A tyrosine on an exposed β-strand marked the binding site on the target, a DUF7848 domain-containing protein from Streptomyces. An 81-residue minibinder paired its third strand with that strand and laid its helix against the adjoining surface.

Target sequence: MTRARYRFRDRVFGPDDSTDAEPVRLAMQCLSCGLFSRRSEEPEDGSDWAVAHLREHPGHLDYRAHVTRPYRFVPGEWG

Starting binder sequence: NNPPPIPLKLKIKRSVKVEGNIVYVDYLIEASDGRRMRLIVALNLPEVEEAQEDALEAAVDILKNIARRLGGRVIKITVTD

The predicted pose of the binder on its target:
Amino acid sequence: MTRARYRFRDRVFGPDDSTDAEPVRLAMQCLSCGLFSRRSEEPEDGSDWAVAHLREHPGHLDYRAHVTRPYRFVPGEWG
Amino acid sequence: NNPPPIPLKLKIKRSVKVEGNIVYVDYLIEASDGRRMRLIVALNLPEVEEAQEDALEAAVDILKNIARRLGGRVIKITVTD
Repeated sequence: MTRARYRFRDRVFGPDDSTDAEPVRLAMQCLSCGLFSRRSEEPEDGSDWAVAHLREHPGHLDYRAHVTRPYRFVPGEWG
Repeated sequence: NNPPPIPLKLKIKRSVKVEGNIVYVDYLIEASDGRRMRLIVALNLPEVEEAQEDALEAAVDILKNIARRLGGRVIKITVTD
């Protein structure tokens, strides 16, 4: 919530909340075998995939969540 | 008949690595039932502090969902560097 206000560098930098911003997406990857879940706007899809994958492969304990979040510089916050 | 959820306490050791424009936040997780897991959150963020905050939020959500689907309920999370 307050992150962007602590980082004054001529502009406010933070999450892109504009109406045309791309959505946050997540893809889960098993690091034991390299397979990916689908890339989804629903965060539960990645973790549900990981649980199903873990049940099928009980020794696959290491995962990477690839999160893509849009950021932008916002003018007009200048002194 | 499903048994009630098992309360789980998570101890998490965090480390951070930056490679190019990707911040990797590596979580080594030990649950109170003896289970262990590694979760790495990779974010395309230019600022390491924001990346760590965003990564923790994502990791907590992911771990709570995984625990719930495996019959547990996370009741405490302790993170150390």

All structures and binding effects were computed estimates that await experimental confirmation. Each mutant was made from and compared with the baseline, the best design up to that point, and its mutations were carried forward only where stated.

## Mutant 1: E49→L + E50→V

In the binder's helix, E49 had no stable contact, while E50 grazed target R3, A4 and Y71. The binder bearing both mutations was predicted to stick worse than the baseline. It could not be placed reliably on the target. Losing negative charge near target R3 may have contributed, but neither mutation was tested alone.

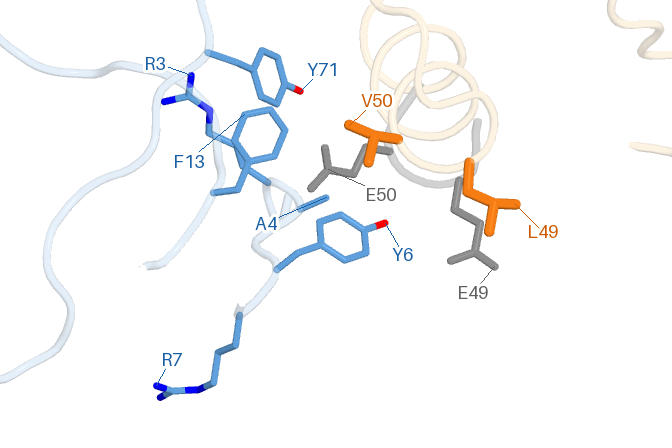
E49→L + E50→V near target R3, A4 and Y71, with old side chains gray, new ones orange and target residues blue. These views use one predicted model apiece and draw its polar contacts as dashes; a bond that most other predictions lack is treated as absent in the text.

## Mutant 2: A58→I

Binder A58, in the helix, made no lasting contact with the target. Isoleucine raised predicted affinity greatly and entered the baseline. I58 rested against target V67, although binder I40 lost contact with target L31. The larger hydrophobic side chain probably filled space that alanine could not reach.

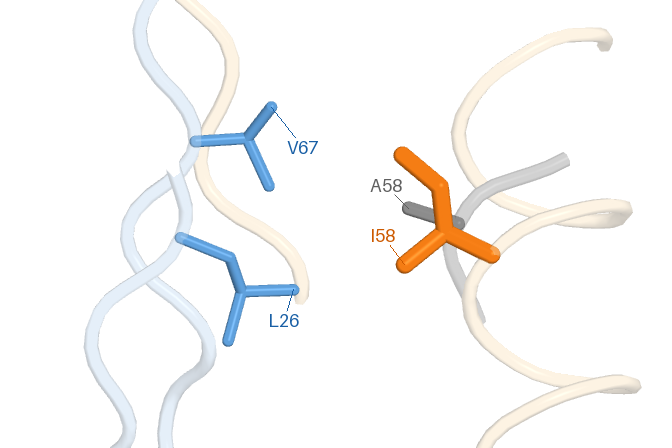
A58→I beside target L26 and V67.

## Mutant 3: N44→Q

Binder N44, in the loop after the third strand, hydrogen-bonded to the backbone of target R69. The variant's modelled grip was far looser than before. Q44 lost that bond and only brushed target V67, while binder I40 regained target L31. The extra methylene likely carried the amide past its partner.

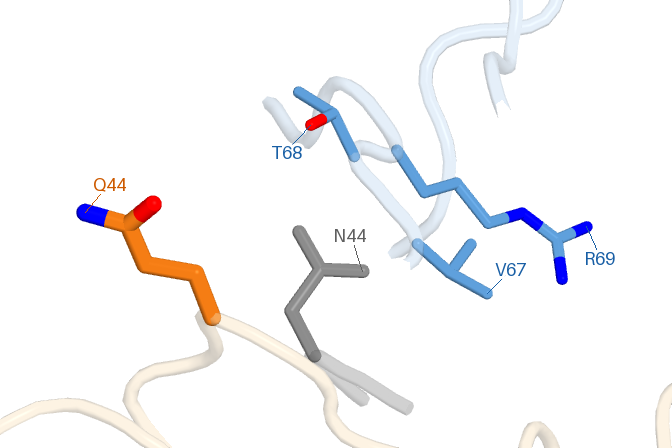
N44→Q beside target V67, T68 and R69.

## Mutant 4: Y24→F

Y24, on the binder's second strand, lay against target R64. With phenylalanine, the complex was expected to be about as stable as before. F24 kept the contact, suggesting that the hydroxyl added little.

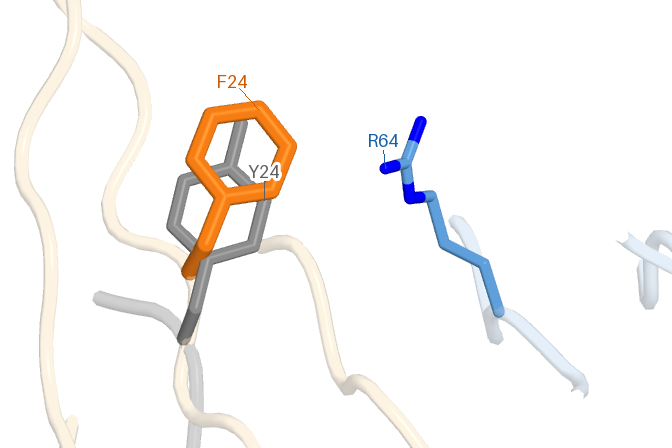
Y24→F beside target R64.

## Mutant 5: R38→G

R38, on the binder's third strand, formed backbone hydrogen bonds with target L61 and Y63 and leaned on target D62. The predictions made glycine a heavy loser for binding. No dependable model of the complex emerged. Glycine can form the same backbone bonds, so its flexibility may instead have destabilized the pairing strand.

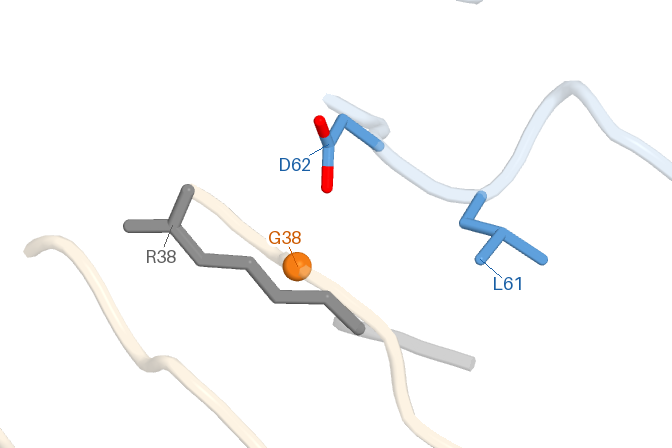
R38→G beside target L61 and D62.

## Mutant 6: D61→R

D61, in the binder's helix, had no consistent partner on the target. All told, the arginine variant was predicted to bind more strongly, and it became the baseline. R61 lay against target P43 and formed a salt bridge with target E44. A long, positive side chain probably suited this acidic patch better than a short, negative one.

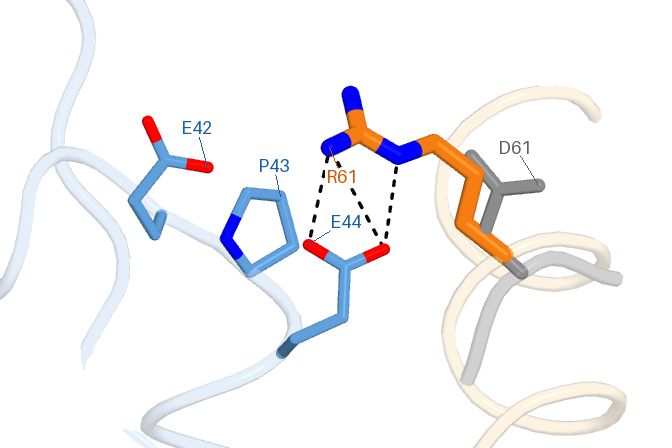
D61→R beside target E42, P43 and E44.

## Mutant 7: R69→Q

Binder R69, late in the helix, formed a salt bridge with target D48, touched V51 and made a backbone hydrogen bond to R55. The binder bearing glutamine was predicted to stick about as well as the baseline. Q69 replaced the salt bridge with a hydrogen bond and kept the other contacts, while binder N65 settled against target S47. A neutral polar group apparently sufficed.

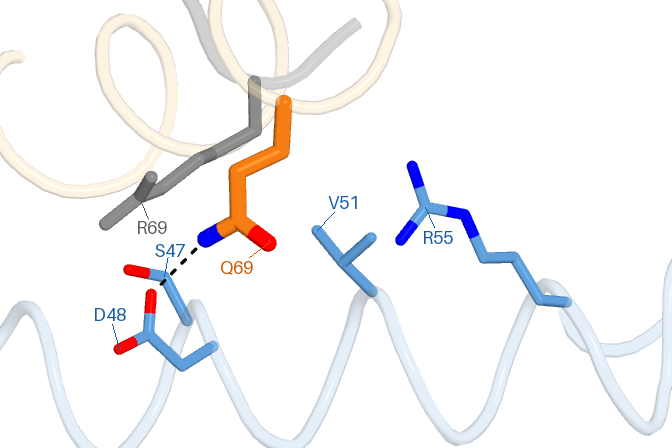
Binder R69→Q beside target S47, D48, V51 and R55.

## Mutant 8: E57→S

E57, in the binder's helix, did not steadily engage the target. Serine left computed affinity essentially unchanged. S57 found no partner either, consistent with a position outside the interface.

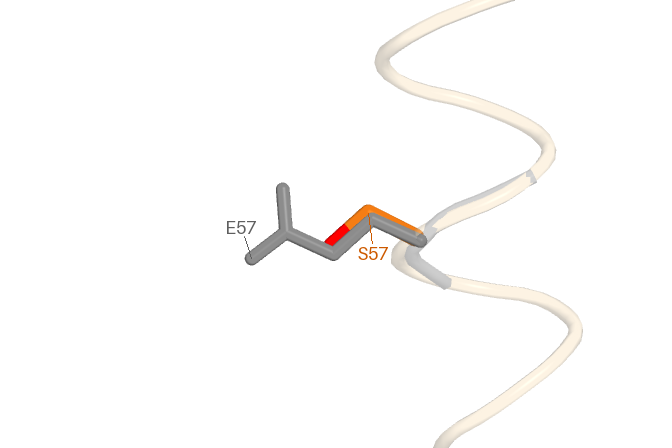
E57→S, with no target residue near enough to be drawn.

## Mutant 9: R61→D + I62→T

In the binder's helix, R61 touched target P43 and paired with E44, while I62 contacted target M28 and S47. The double mutant's predicted grip was much looser than before, and its placement was uncertain. Aspartate had already proved less favorable at position 61. Threonine may also have weakened hydrophobic packing, but its share was not isolated.

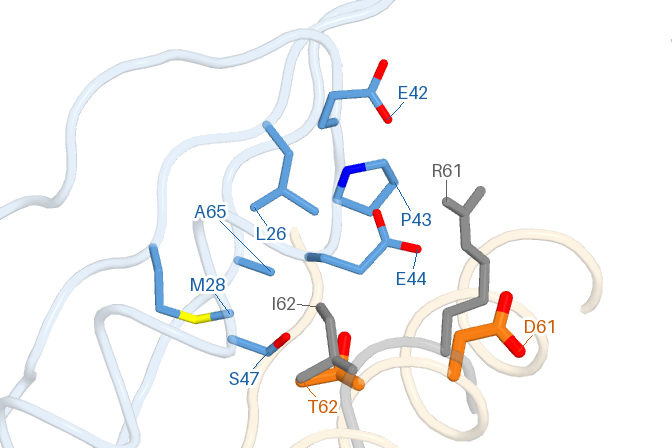
R61→D + I62→T near target M28, P43, E44 and S47.

## Mutant 10: P46→L + D54→E

Binder loop residue P46 rested on target Y71, and helix residue D54 formed a salt bridge with target R69. Once the binder acquired both mutations, the complex was predicted to be more stable, and both were carried forward. The two contacts persisted, and binder L46 and N44 each gained a backbone hydrogen bond to target Y71. Removing proline may have let the loop fit more closely, although the longer acid could also have helped.

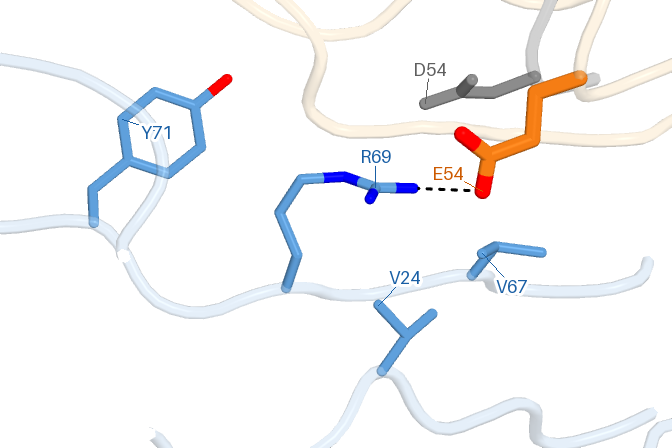
D54→E beside target V24, V67, R69 and Y71.

## Mutant 11: R38→L

Binder R38 still paired through its backbone with target L61 and Y63 and touched target D62. Leucine was judged roughly neutral for predicted binding. L38 kept the Y63 pairing and D62 contact, with a backbone hydrogen bond to D62 in place of L61, and binder I40 regained target L31. Together with the glycine result, this suggested that strand support mattered more here than charge.

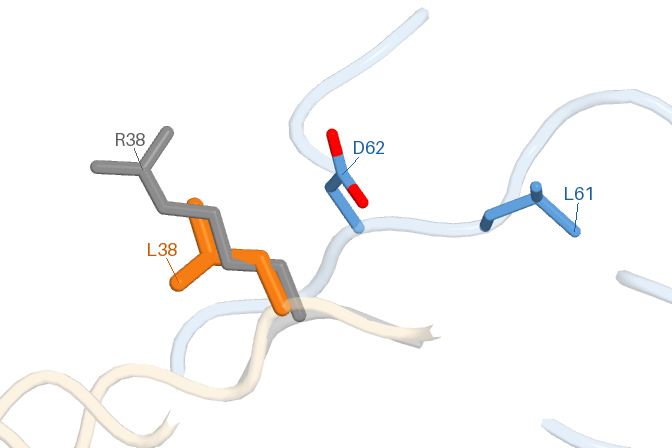
R38→L beside target L61 and D62.

## Mutant 12: M37→Y

M37, on the binder's third strand, sat against target Y63. Overall, the tyrosine variant was computed to bind more weakly. Y37 lost that contact and only skimmed target L54 and L61. The rigid ring probably could not fit where flexible methionine had.

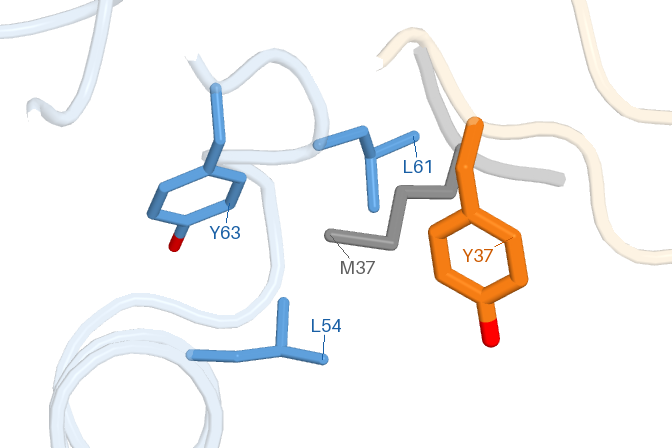
M37→Y beside target L54, L61 and Y63.

## Mutant 13: L43→A + R69→D

Binder strand residue L43 contacted target V67. Binder R69 engaged target D48, V51 and R55, although it lay close to the like charge of R55. The binder bearing both mutations was predicted to stick far worse than the baseline, and no reliable bound arrangement was found. Alanine may have left a gap at V67, and aspartate may have repelled D48, but the effects could not be separated.

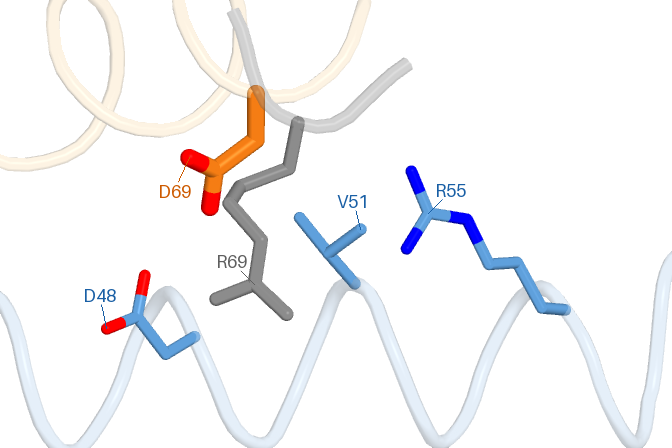
Binder R69→D beside target D48, V51 and R55.

## Mutant 14: N44→Q

In the altered binder loop, N44 touched target T68 and R69, bonded to the R69 backbone and made a backbone hydrogen bond to target Y71. Glutamine lowered predicted affinity in this setting too. Q44 kept only the Y71 bond, binder L45 shifted from target R69 to Y71, and binder L46 lost its hold on Y71. The longer side chain appeared to displace the loop.

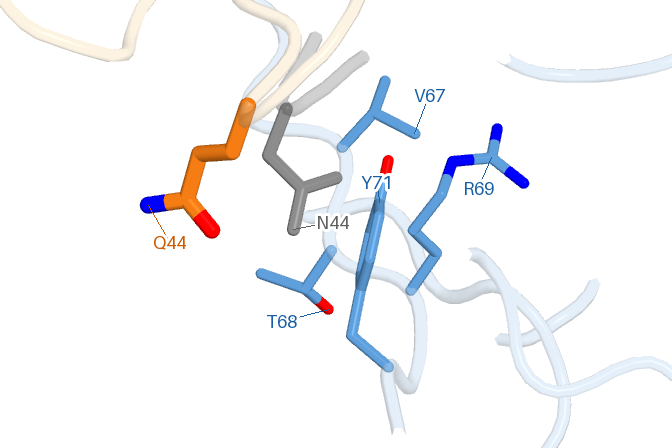
N44→Q beside target V67, T68, R69 and Y71.

## Mutant 15: I40→T

Binder I40, in the third strand, paired with the backbone of target Y63 and A65 and lay against R64. The variant's modelled grip was neither appreciably tighter nor looser. T40 preserved these contacts, while binder Y24 met target R64 and binder R38 gained a salt bridge with target D62. Threonine, β-branched like isoleucine, probably maintained the strand.

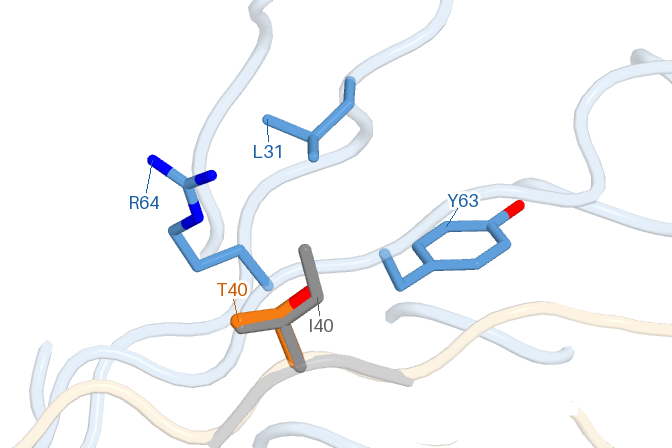
I40→T beside target L31, Y63 and R64.

## Mutant 16: L43→G + L46→K

Binder L43 contacted target V67, and binder L46 both touched and hydrogen-bonded to target Y71. With both mutations, the complex was expected to be much less stable. G43 scarcely reached V67, and binder N44 lost target T68. K46 still touched Y71 but bonded instead to the backbone of target F13. Lost packing at position 43 was a plausible cause, as in mutant 13, although L43 was never changed alone.

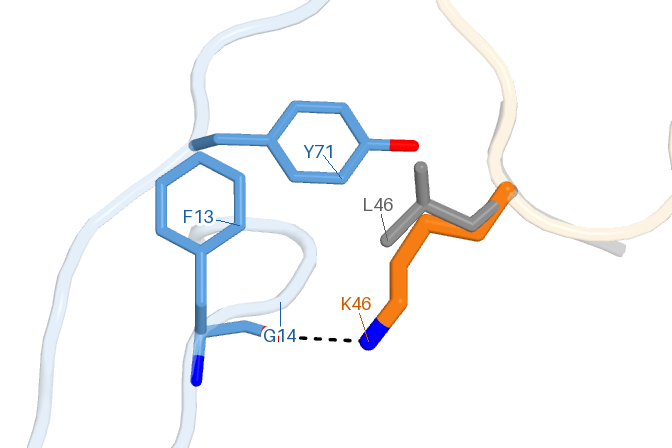
L46→K beside target F13, G14 and Y71.

## Mutant 17: L39→M

L39, on the binder's third strand, nestled against target M28 and Y63. Methionine emerged as a major loser for predicted binding. M39 retained only a glancing contact with Y63. Since both residues are hydrophobic and similar in size, leucine's branched shape probably mattered.

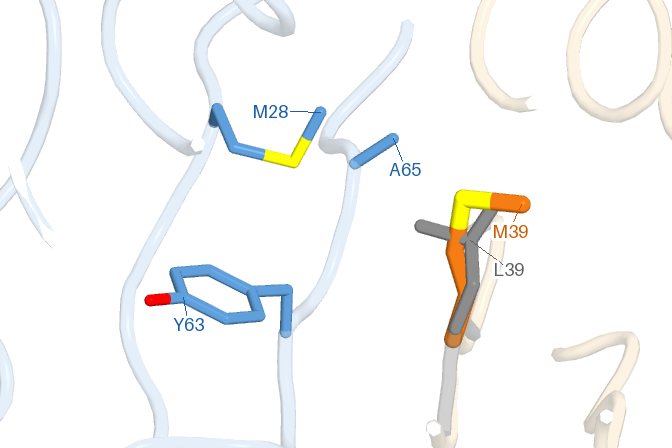
L39→M beside target M28, Y63 and A65.

## Mutant 18: R61→P

In this baseline, binder R61 formed salt bridges with target E42 and E44 and touched P43. On balance, the proline variant was predicted to bind more weakly. P61 made no stable contact, and binder I66 lost target S47. Gains elsewhere, including a salt bridge from binder R68 to target E44, did not compensate. Lost charge pairing was a likely cause, perhaps compounded by distortion of the helix.

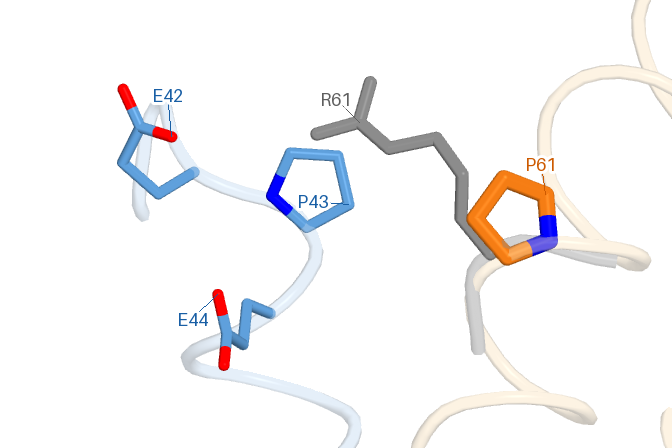
R61→P beside target E42, P43 and E44.

## The best design and the target's preferences

The best design was mutant 10, which carried P46→L + D54→E + A58→I + D61→R relative to the start. It was predicted to bind far better than the starting binder, and its interface was modelled with confidence.

Final binder sequence: NNPPPIPLKLKIKRSVKVEGNIVYVDYLIEASDGRRMRLIVALNLLEVEEAQEEALEIAVRILKNIARRLGGRVIKITVTD

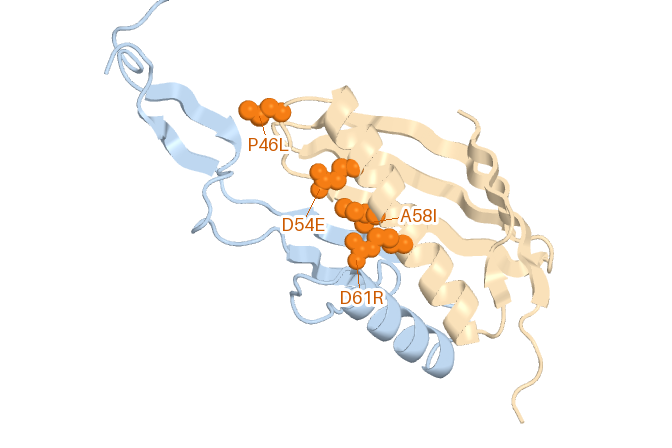
The final complex, with the target pale blue, the binder pale orange and side chains that differ from the start shown as orange spheres.

The predictions favored a binder strand whose positions 38, 40 and 42 paired with the target backbone from L61 to V67. Leucine was tolerated at binder position 38 and threonine at 40. The neighboring side chains appeared more exacting: methionine at 37 against target Y63, leucine at 39 against target M28 and Y63, and probably leucine at 43 against target V67. In the binder loop, asparagine at 44 suited the backbone of target R69. Binder L46 and E54, facing target Y71 and R69, were favored as a pair.

Along the binder helix, the models favored a bulky hydrophobic residue at 58 against target V67 and arginine at 61 near target E42 and E44. Binder I62, N65 and I66 also lined the interface but were not tested individually, and position 69 accepted arginine or glutamine opposite target D48. The predictions disfavored glycine in the binder's pairing strand, tyrosine at 37, methionine at 39, a longer amide at 44, aspartate or proline at 61, and joint hydrophobic replacement of E49 and E50.